# Designing a minibinder against a Streptomyces STAS domain

The target is a STAS domain-containing protein from an unclassified Streptomyces.

Target sequence: MSHHEPRRDDASPLPVLAPAGDLDHDSLDPWRTAIDDAVTTHGGLVLDAGGITFADSAFLQVVIATHHAADLRIAALPPGVRRLFAVVGVDTFLNLYATVDDALAAPPSA

Starting binder sequence: SNFFLFGPEYSLASIFAHLLVEQYLRQNDEILKRIAKNMVKQGYDIEVIKEKILEDLTKRFGSEEKAEKVLKELMEKIEKLLKEQ

Here is the predicted structure of the unmutated complex.
């Protein structure tokens, strides 16, 4: 069944979530909930990574899983986190942007 | 090097081990292969990582016997994937 192509009211911008500080196994649960809500409600989100000071494999798992489930855009990765992404090889498929504005300006998938 | 980006207690080897386990258990073969190839590119082979994988699996299953079974399967899977293009 086809849907109308939304051009006005349905073209809402993706929500922006801005986790900050250390993102590890103990600190991620509220962000998992917020991300799940964004995926359910909007089909995606912009993750503003500019305030992240530490990330480990738990954060990596969240972004990988969210990428498979939704339109995930990641903006403003700090140099250390960006280096971690490159070393493990997830930067080759994640949608990375220099700024939140760039991520929001990207066209929705057709 | 810079202490694996996150200091001595958060080694890159541990990060690879946790990611490999998670992608294996989720059956995400494409991403498992990509992470395994990057692990090798960073100078780690699967034998160096396997103790950390066993530690992760033992925590998850609460049983070293079950963890060793899954470790063997995971290592066979990774070896197969690393031989693909």
């Amino acid at each position: 069944m086809s849907h109308h192509e939304p051009r006005r009211d349905d073209a809402s911008p993706l929500p922006v979530l801005a986790p900050a500080g250390d993102l590890d196994h103990d600190s991620l649960d509220p962000w998992r909930t917020a991300i799940d809500d964004a995926v359910t409600t909007h089909g995606g989100l912009v993750l503003d990574a500019g305030g992240i000071t530490f990330a480990d494999s738990a954060f990596l798992q969240v972004v990988i899983a969210t990428h498979h489930a939704a339109d995930l855009r990641i903006a403003a990765l700090p140099p250390g986190v960006r280096r971690l992404f490159a070393v493990v090889g997830v930067d080759t498929f994640l949608n990375l942007y220099a700024t939140v504005d760039d991520a929001l300006a990207a066209p929705p998938s057709a | 090097s810079n202490f694996f980006l996150f200091g001595p207690e958060y080694s890159l080897a541990s990060i690879f081990a946790h990611l490999l386990v998670e992608q294996y258990l989720r059956q995400n073969d494409e991403i498992l292969k990509r992470i395994a190839k990057n692990m090798v590119k960073q100078g780690y082979d699967i034998e160096v990582i396997k103790e950390k994988i066993l530690e992760d699996l033992t925590k998850r299953f609460g049983s070293e016997e079950k963890a060793e079974k899954v470790l063997k399967e995971l290592m066979e899977k990774i070896e197969k994937l690393l031989k693909e293009q």

None of these binders has been made or assayed, so every structure and every effect on binding is a prediction.

## The first two helices

We begin with Ile15→Leu, in the binder's first helix, and predicted affinity is far lower. Ile15 rests against the target's Leu84, but with leucine the complex cannot be modelled reliably, so we cannot say what becomes of that contact. The two side chains differ only in where they branch, which suggests that shape matters here. We keep the starting design.

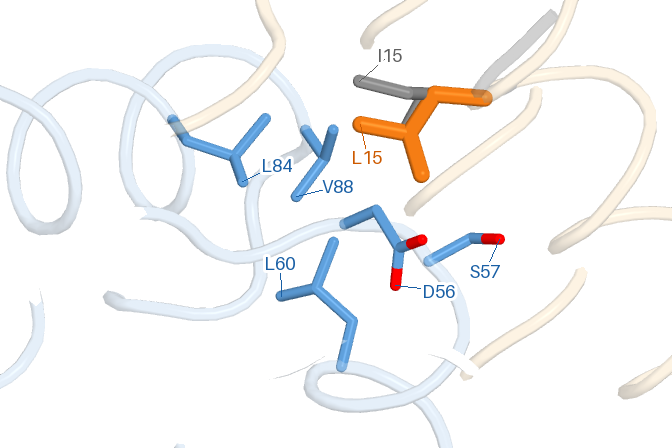
Ile15→Leu overlaid on the earlier design's pose, with the old side chain in gray, the new one in orange, and target residues, including Ser57, Leu60 and Leu84, in blue. In every panel, a dashed line is a polar contact in that particular model; the description keeps to bonds found in a majority of the models.

Our next candidate, Ile35→Tyr in the second helix, gives a large predicted loss. The isoleucine only grazes the target's Val88, and the tyrosine version has no dependable placement on the target. Perhaps this position needs isoleucine's particular shape, but we have no new contacts to check that against.

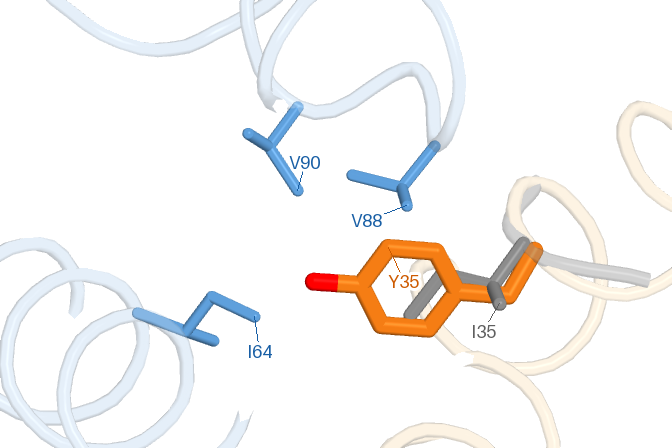
Ile35→Tyr overlaid on the earlier design's pose, near target Ile64, Val88 and Val90.

One turn along, we try Asn38→His, and computed binding goes down sharply. Asn38 lies against the target's Val88 and Gly89, where a helix gives way to a loop. A histidine ring may be too bulky so close to the backbone, although the modelled complex is too uncertain to show it.

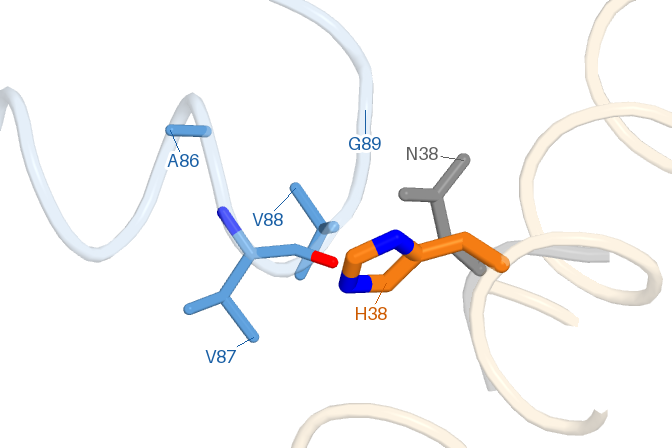
Asn38→His overlaid on the earlier design's pose, beside target Val87, Val88 and Gly89.

Now we combine Ile15→Arg, Leu19→Phe and Gln23→Tyr in the first helix, and predicted binding is reduced. In the starting design, Ile15 meets the target's Leu84, Leu19 sits against its Ser57, Leu60 and Val88, and Gln23 hydrogen-bonds to its Gln61 while touching Ile64. Adding a charge and two rings could crowd this largely nonpolar surface. However, the candidate has no trustworthy pose, and we cannot single out one replacement.

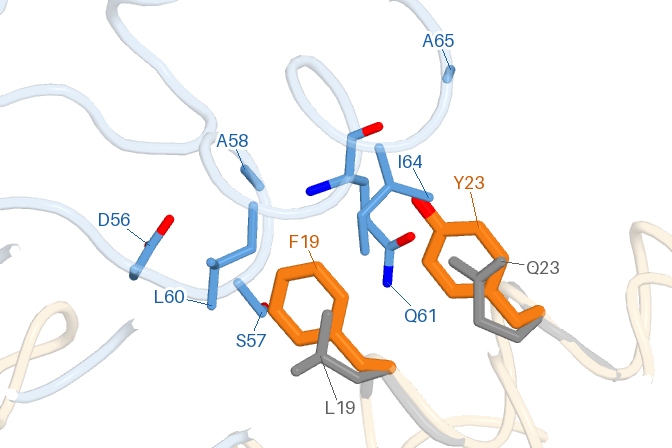
Leu19→Phe and Gln23→Tyr overlaid on the earlier design's pose, with target residues including Leu60, Gln61 and Ile64.

## The N-terminal loop and the first helix

Still working from the starting design, we make Phe6→Pro, and predicted affinity is higher. Phe6, in the binder's N-terminal loop, leans on the target's Leu84, whereas proline makes no lasting contact. Meanwhile, the binder's Ile15 picks up the target's Ser57. Proline restricts the backbone, so it may reshape the loop and let the first helix settle differently. This becomes the best design so far.

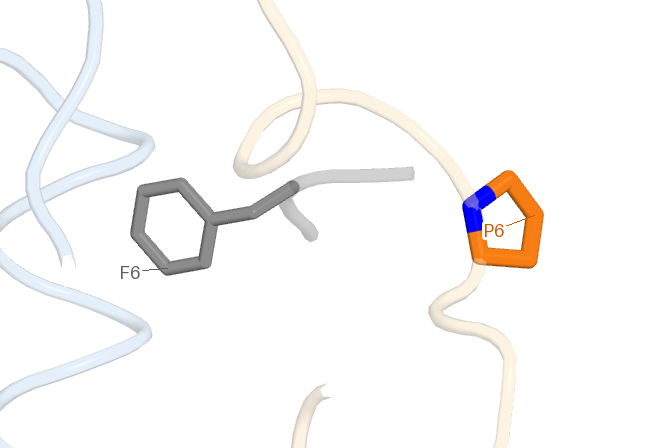
Phe6→Pro with the old binder overlaid on the new pose, and no target residue near enough to draw.

Next door, Gly7→Leu leaves predicted binding essentially unchanged. Neither residue stays in touch with the target, and the binder's Phe4 loses its contact with target Gly80 at no evident cost. We keep the glycine.

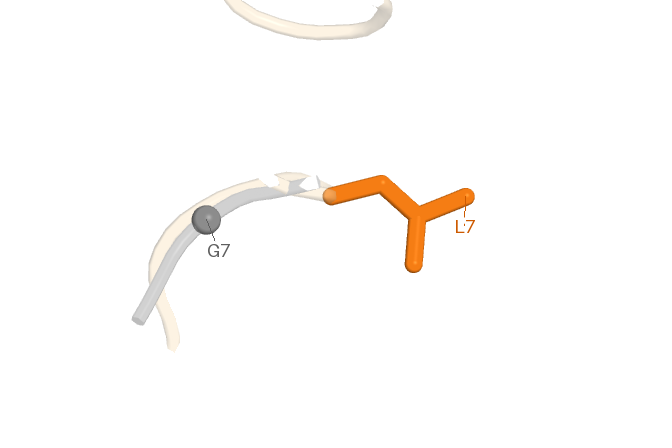
Gly7→Leu, with no target residue within drawing range.

Asn2→Tyr and Phe3→Thr in the loop, together with Glu22→Asp in the first helix, bring a predicted gain. Position 2 has no persistent target contact before or after, and position 3 gives up a faint touch on the target's Thr53 and Phe54. Asp22 lies against target Gln61, as the longer glutamate did.

Elsewhere, the binder's Ile15 regains its packing on target Leu84, while target Gln61 loses its contact with binder Leu19 and its hydrogen bond to binder Gln23. The helix may be seated a little differently, but we cannot tell which replacement is responsible. All three go into the best design so far.

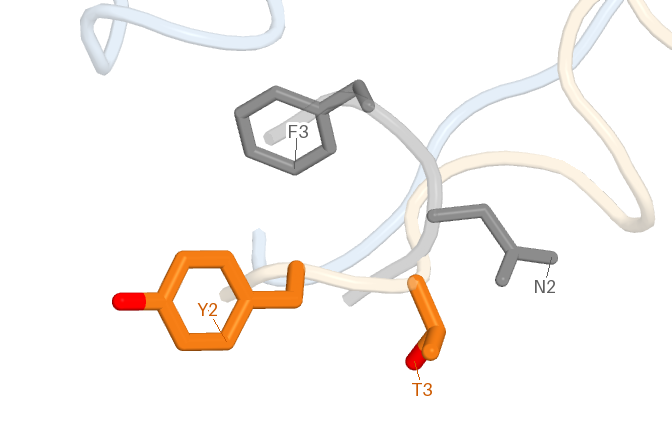
Phe3→Thr and Asn2→Tyr with the old binder overlaid on the new pose, and no target residue close enough to show.

With Thr3→Arg, computed binding stays about level. The long, charged side chain finds no regular partner on the target, and the threonine has none either. Thr3 stays.

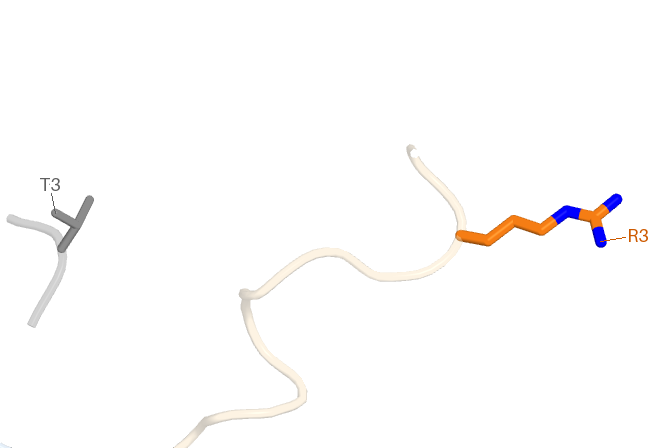
Thr3→Arg with the old binder overlaid on the new pose, and no target residue near enough to appear.

## Around the target's Val88 and Phe93

We return to the second helix with Ile35→Leu, and predicted affinity is much lower. Leucine sits firmly against the target's Val88, which isoleucine only brushes, and the binder's Asn38 gains hydrogen bonds to the backbone of target Val87 and Val88. These added contacts do not explain the loss. Since tyrosine also fares badly here, we might infer that isoleucine's shape helps the binder's own helices fit together. We keep Ile35.

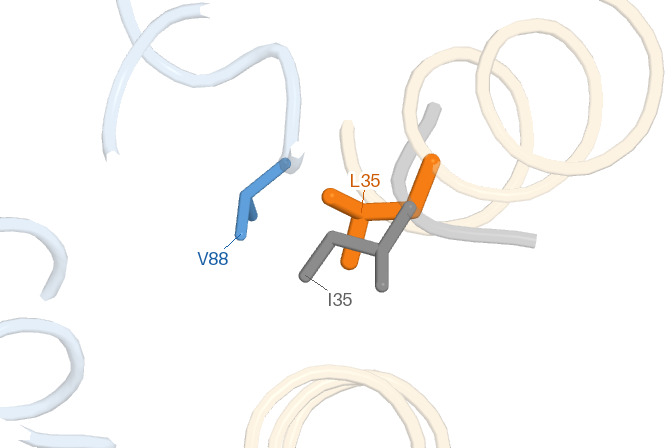
Ile35→Leu next to target Val88.

The next candidate makes a replacement in each of three helices, His18→Asn, Ile31→Tyr and Arg60→Val, and the predicted loss is large. Asn18 keeps histidine's contact with the target's Ser57 and adds a hydrogen bond to it. Tyr31 meets the same target residues as isoleucine: Ile64, His68 and Phe93. Val60 gives up arginine's glancing contact with target Gln61. Little of this looks harmful, so the cause remains open, and we carry none of them forward.

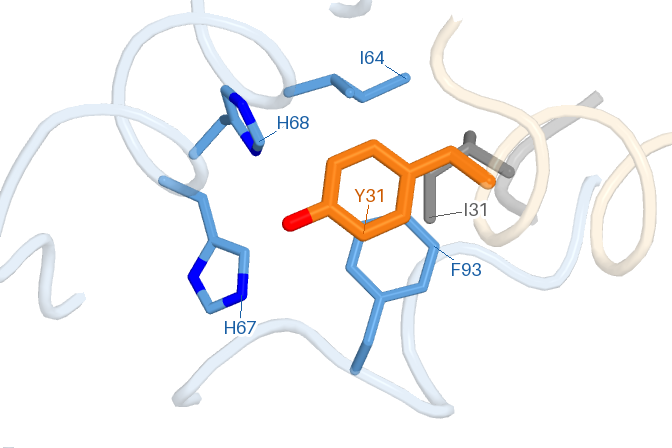
Ile31→Tyr among target Ile64, His67, His68 and Phe93.

We then try Arg34→Ile in the second helix, and predicted binding is improved. Arginine hydrogen-bonds to the target's Thr92 and lies against Phe93. Isoleucine gives up that bond, keeps Phe93 and adds Gly89. A compact nonpolar side chain plausibly suits this aromatic ring and its neighboring loop better than a long, charged one.

In the first helix, the binder's His18 also gains a hydrogen bond to target Ser57 and a backbone hydrogen bond with target Gln61, so the benefit may extend beyond position 34. This is now the best design so far.

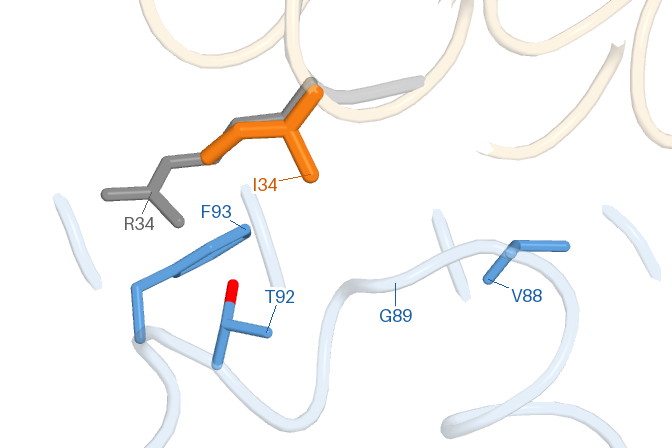
Arg34→Ile beside target Val88, Gly89, Thr92 and Phe93.

## Along the first helix and its flanking loops

With Tyr2→Ile, Leu19→Phe and Arg26→Phe together, computed binding goes down steeply. In the best design so far, Tyr2 skims the target's Thr53 and Gly80, Arg26 skims its Ala65, and Leu19 nestles against its Leu60 and Val88. The candidate cannot be placed on the target with any certainty. Both candidates containing Phe19 lose ground, which hints that the ring fits poorly, though it is never tried alone.

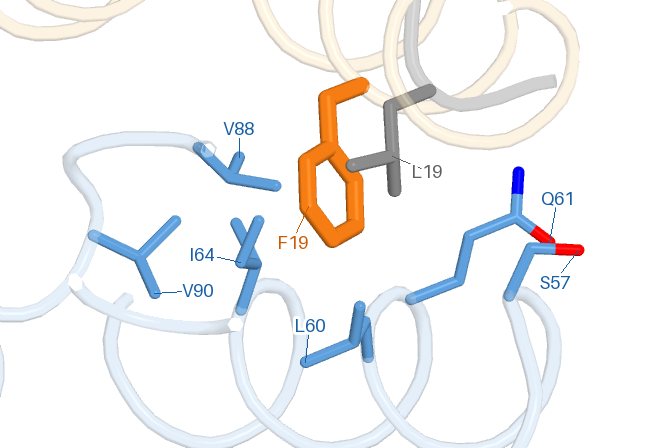
Leu19→Phe with target residues including Ser57, Leu60, Ile64 and Val88.

Shortening a side chain with Gln23→Asn gives lower predicted affinity. Glutamine rests on the target's Ile64, while asparagine leaves it and hydrogen-bonds to Gln61. The binder's Leu19 gains target Ser57, but its His18 loses the hydrogen bonds with target Ser57 and Gln61. The new bond apparently does not make up for what is given away, and we keep Gln23.

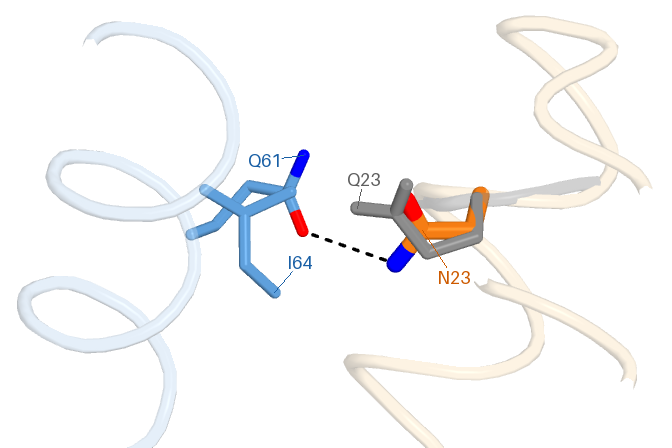
Gln23→Asn near target Gln61 and Ile64.

We revisit Thr3→Arg, now with Ile34 in place, and predicted binding is again about the same. Threonine here lightly touches the target's Thr53 and Gly80, and arginine holds no stable contact. That light touch seems to matter little, and the design stays as it is.

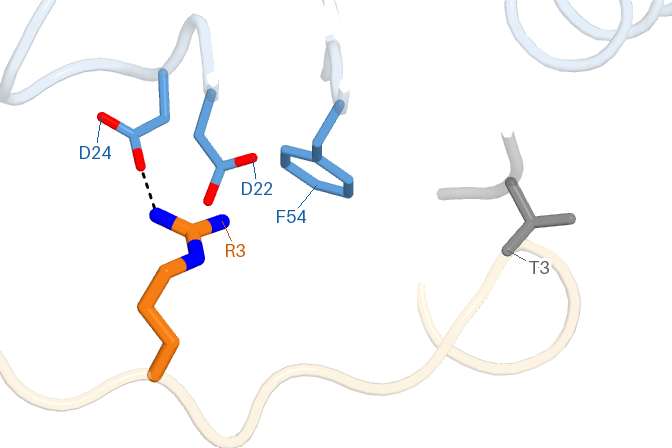
Thr3→Arg with the old binder overlaid on the new pose, near the target's Asp22, Asp24 and Phe54.

Tyr10→Glu in the N-terminal loop, with Phe16→Met and Arg26→Tyr in the first helix, produces a large predicted loss. Position 10 has no regular target contact either way, and Tyr26 loses arginine's slight touch on target Ala65. Phe16 covers both Val87 and Val88 of the target, whereas the slimmer methionine reaches only Val88. That reduced nonpolar coverage is a plausible cause, but the other replacements could contribute. We adopt none of them.

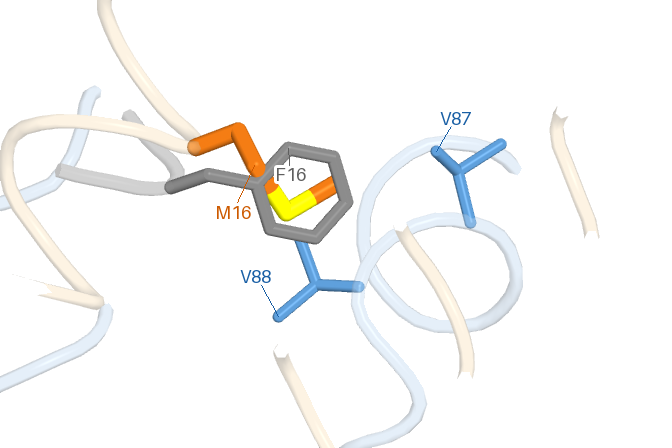
Phe16→Met against target Val87 and Val88.

## The edges of the interface

Three loop replacements, Tyr2→Gln, Phe4→Asn and Asn28→Ser, make no real difference to predicted affinity. Gln2 loses tyrosine's faint contact with the target's Thr53 and Gly80, and Asn4 loses phenylalanine's packing on target Phe54. Ser28 grazes target His68, just as asparagine does. These outlying contacts appear to contribute little, and the best design so far stands.

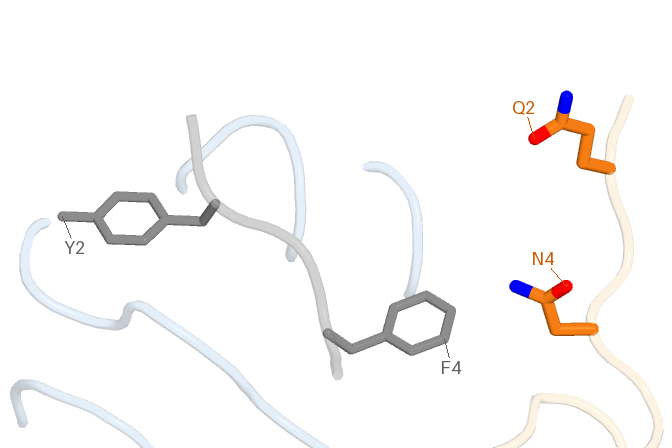
Tyr2→Gln and Phe4→Asn with the old binder overlaid on the new pose, and no target residue close enough to draw.

In the second helix, Gln42→Glu leaves computed binding roughly where it was. Both side chains lie against the target's Val87. They are nearly the same shape, which probably matters more here than the added charge. We keep Gln42.

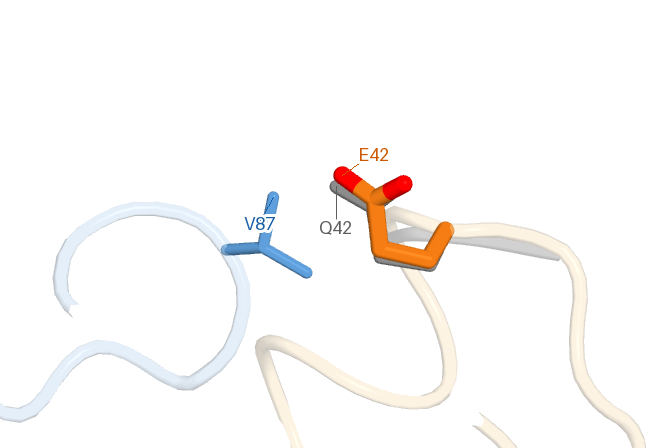
Gln42→Glu beside target Val87.

## What the target wants from a binder

The best design overall carries Asn2→Tyr, Phe3→Thr, Phe6→Pro, Glu22→Asp and Arg34→Ile. Its predicted affinity is far higher than that of the starting design, and its interface is modelled with confidence.

Final binder sequence: SYTFLPGPEYSLASIFAHLLVDQYLRQNDEILKIIAKNMVKQGYDIEVIKEKILEDLTKRFGSEEKAEKVLKELMEKIEKLLKEQ

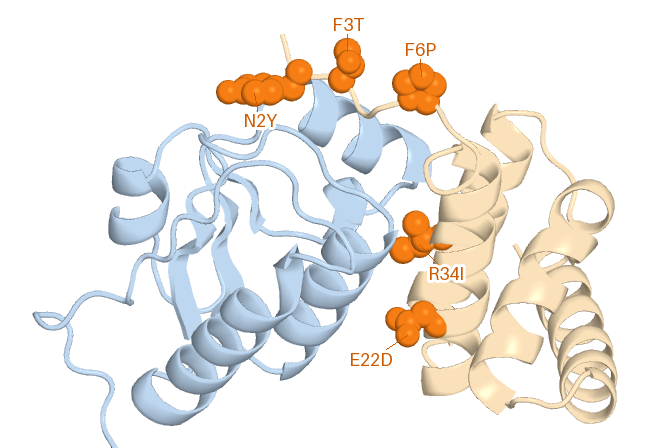
The whole final complex, with the target in pale blue, the binder in pale orange and the side chains that differ from the start as orange spheres.

The predictions favor two binder helices presenting closely fitting nonpolar side chains. On the first, Leu12 and Phe16 cover the target's Val87, Phe16 and Leu19 cover its Val88, Leu19 reaches its Leu60, and Ile15 meets its Ser57 and Leu84. On the second, Ile31 lies against the target's Ile64, His68 and Phe93, and isoleucine is preferred to arginine at position 34, beside target Gly89 and Phe93.

Around this core, the predictions favor glutamine at binder position 23, long enough to reach target Ile64, and a compact asparagine at 38, against target Val88. The binder's His18 hydrogen-bonds with target Ser57 and Gln61, and its Asp22 rests on Gln61, though neither is assessed alone. Position 42 accepts glutamine or glutamate. The N-terminal loop does better with proline than phenylalanine at 6 and tolerates the later changes at 2, 3, 4 and 7.

The predictions argue against leucine at 15, leucine or tyrosine at 35, asparagine at 23 and histidine at 38. Phenylalanine at 19, methionine at 16 and tyrosine at 31 are suspect, but appear only alongside other replacements. On this target, a conservative swap can be costly, and an extra hydrogen bond is no assurance of higher predicted affinity.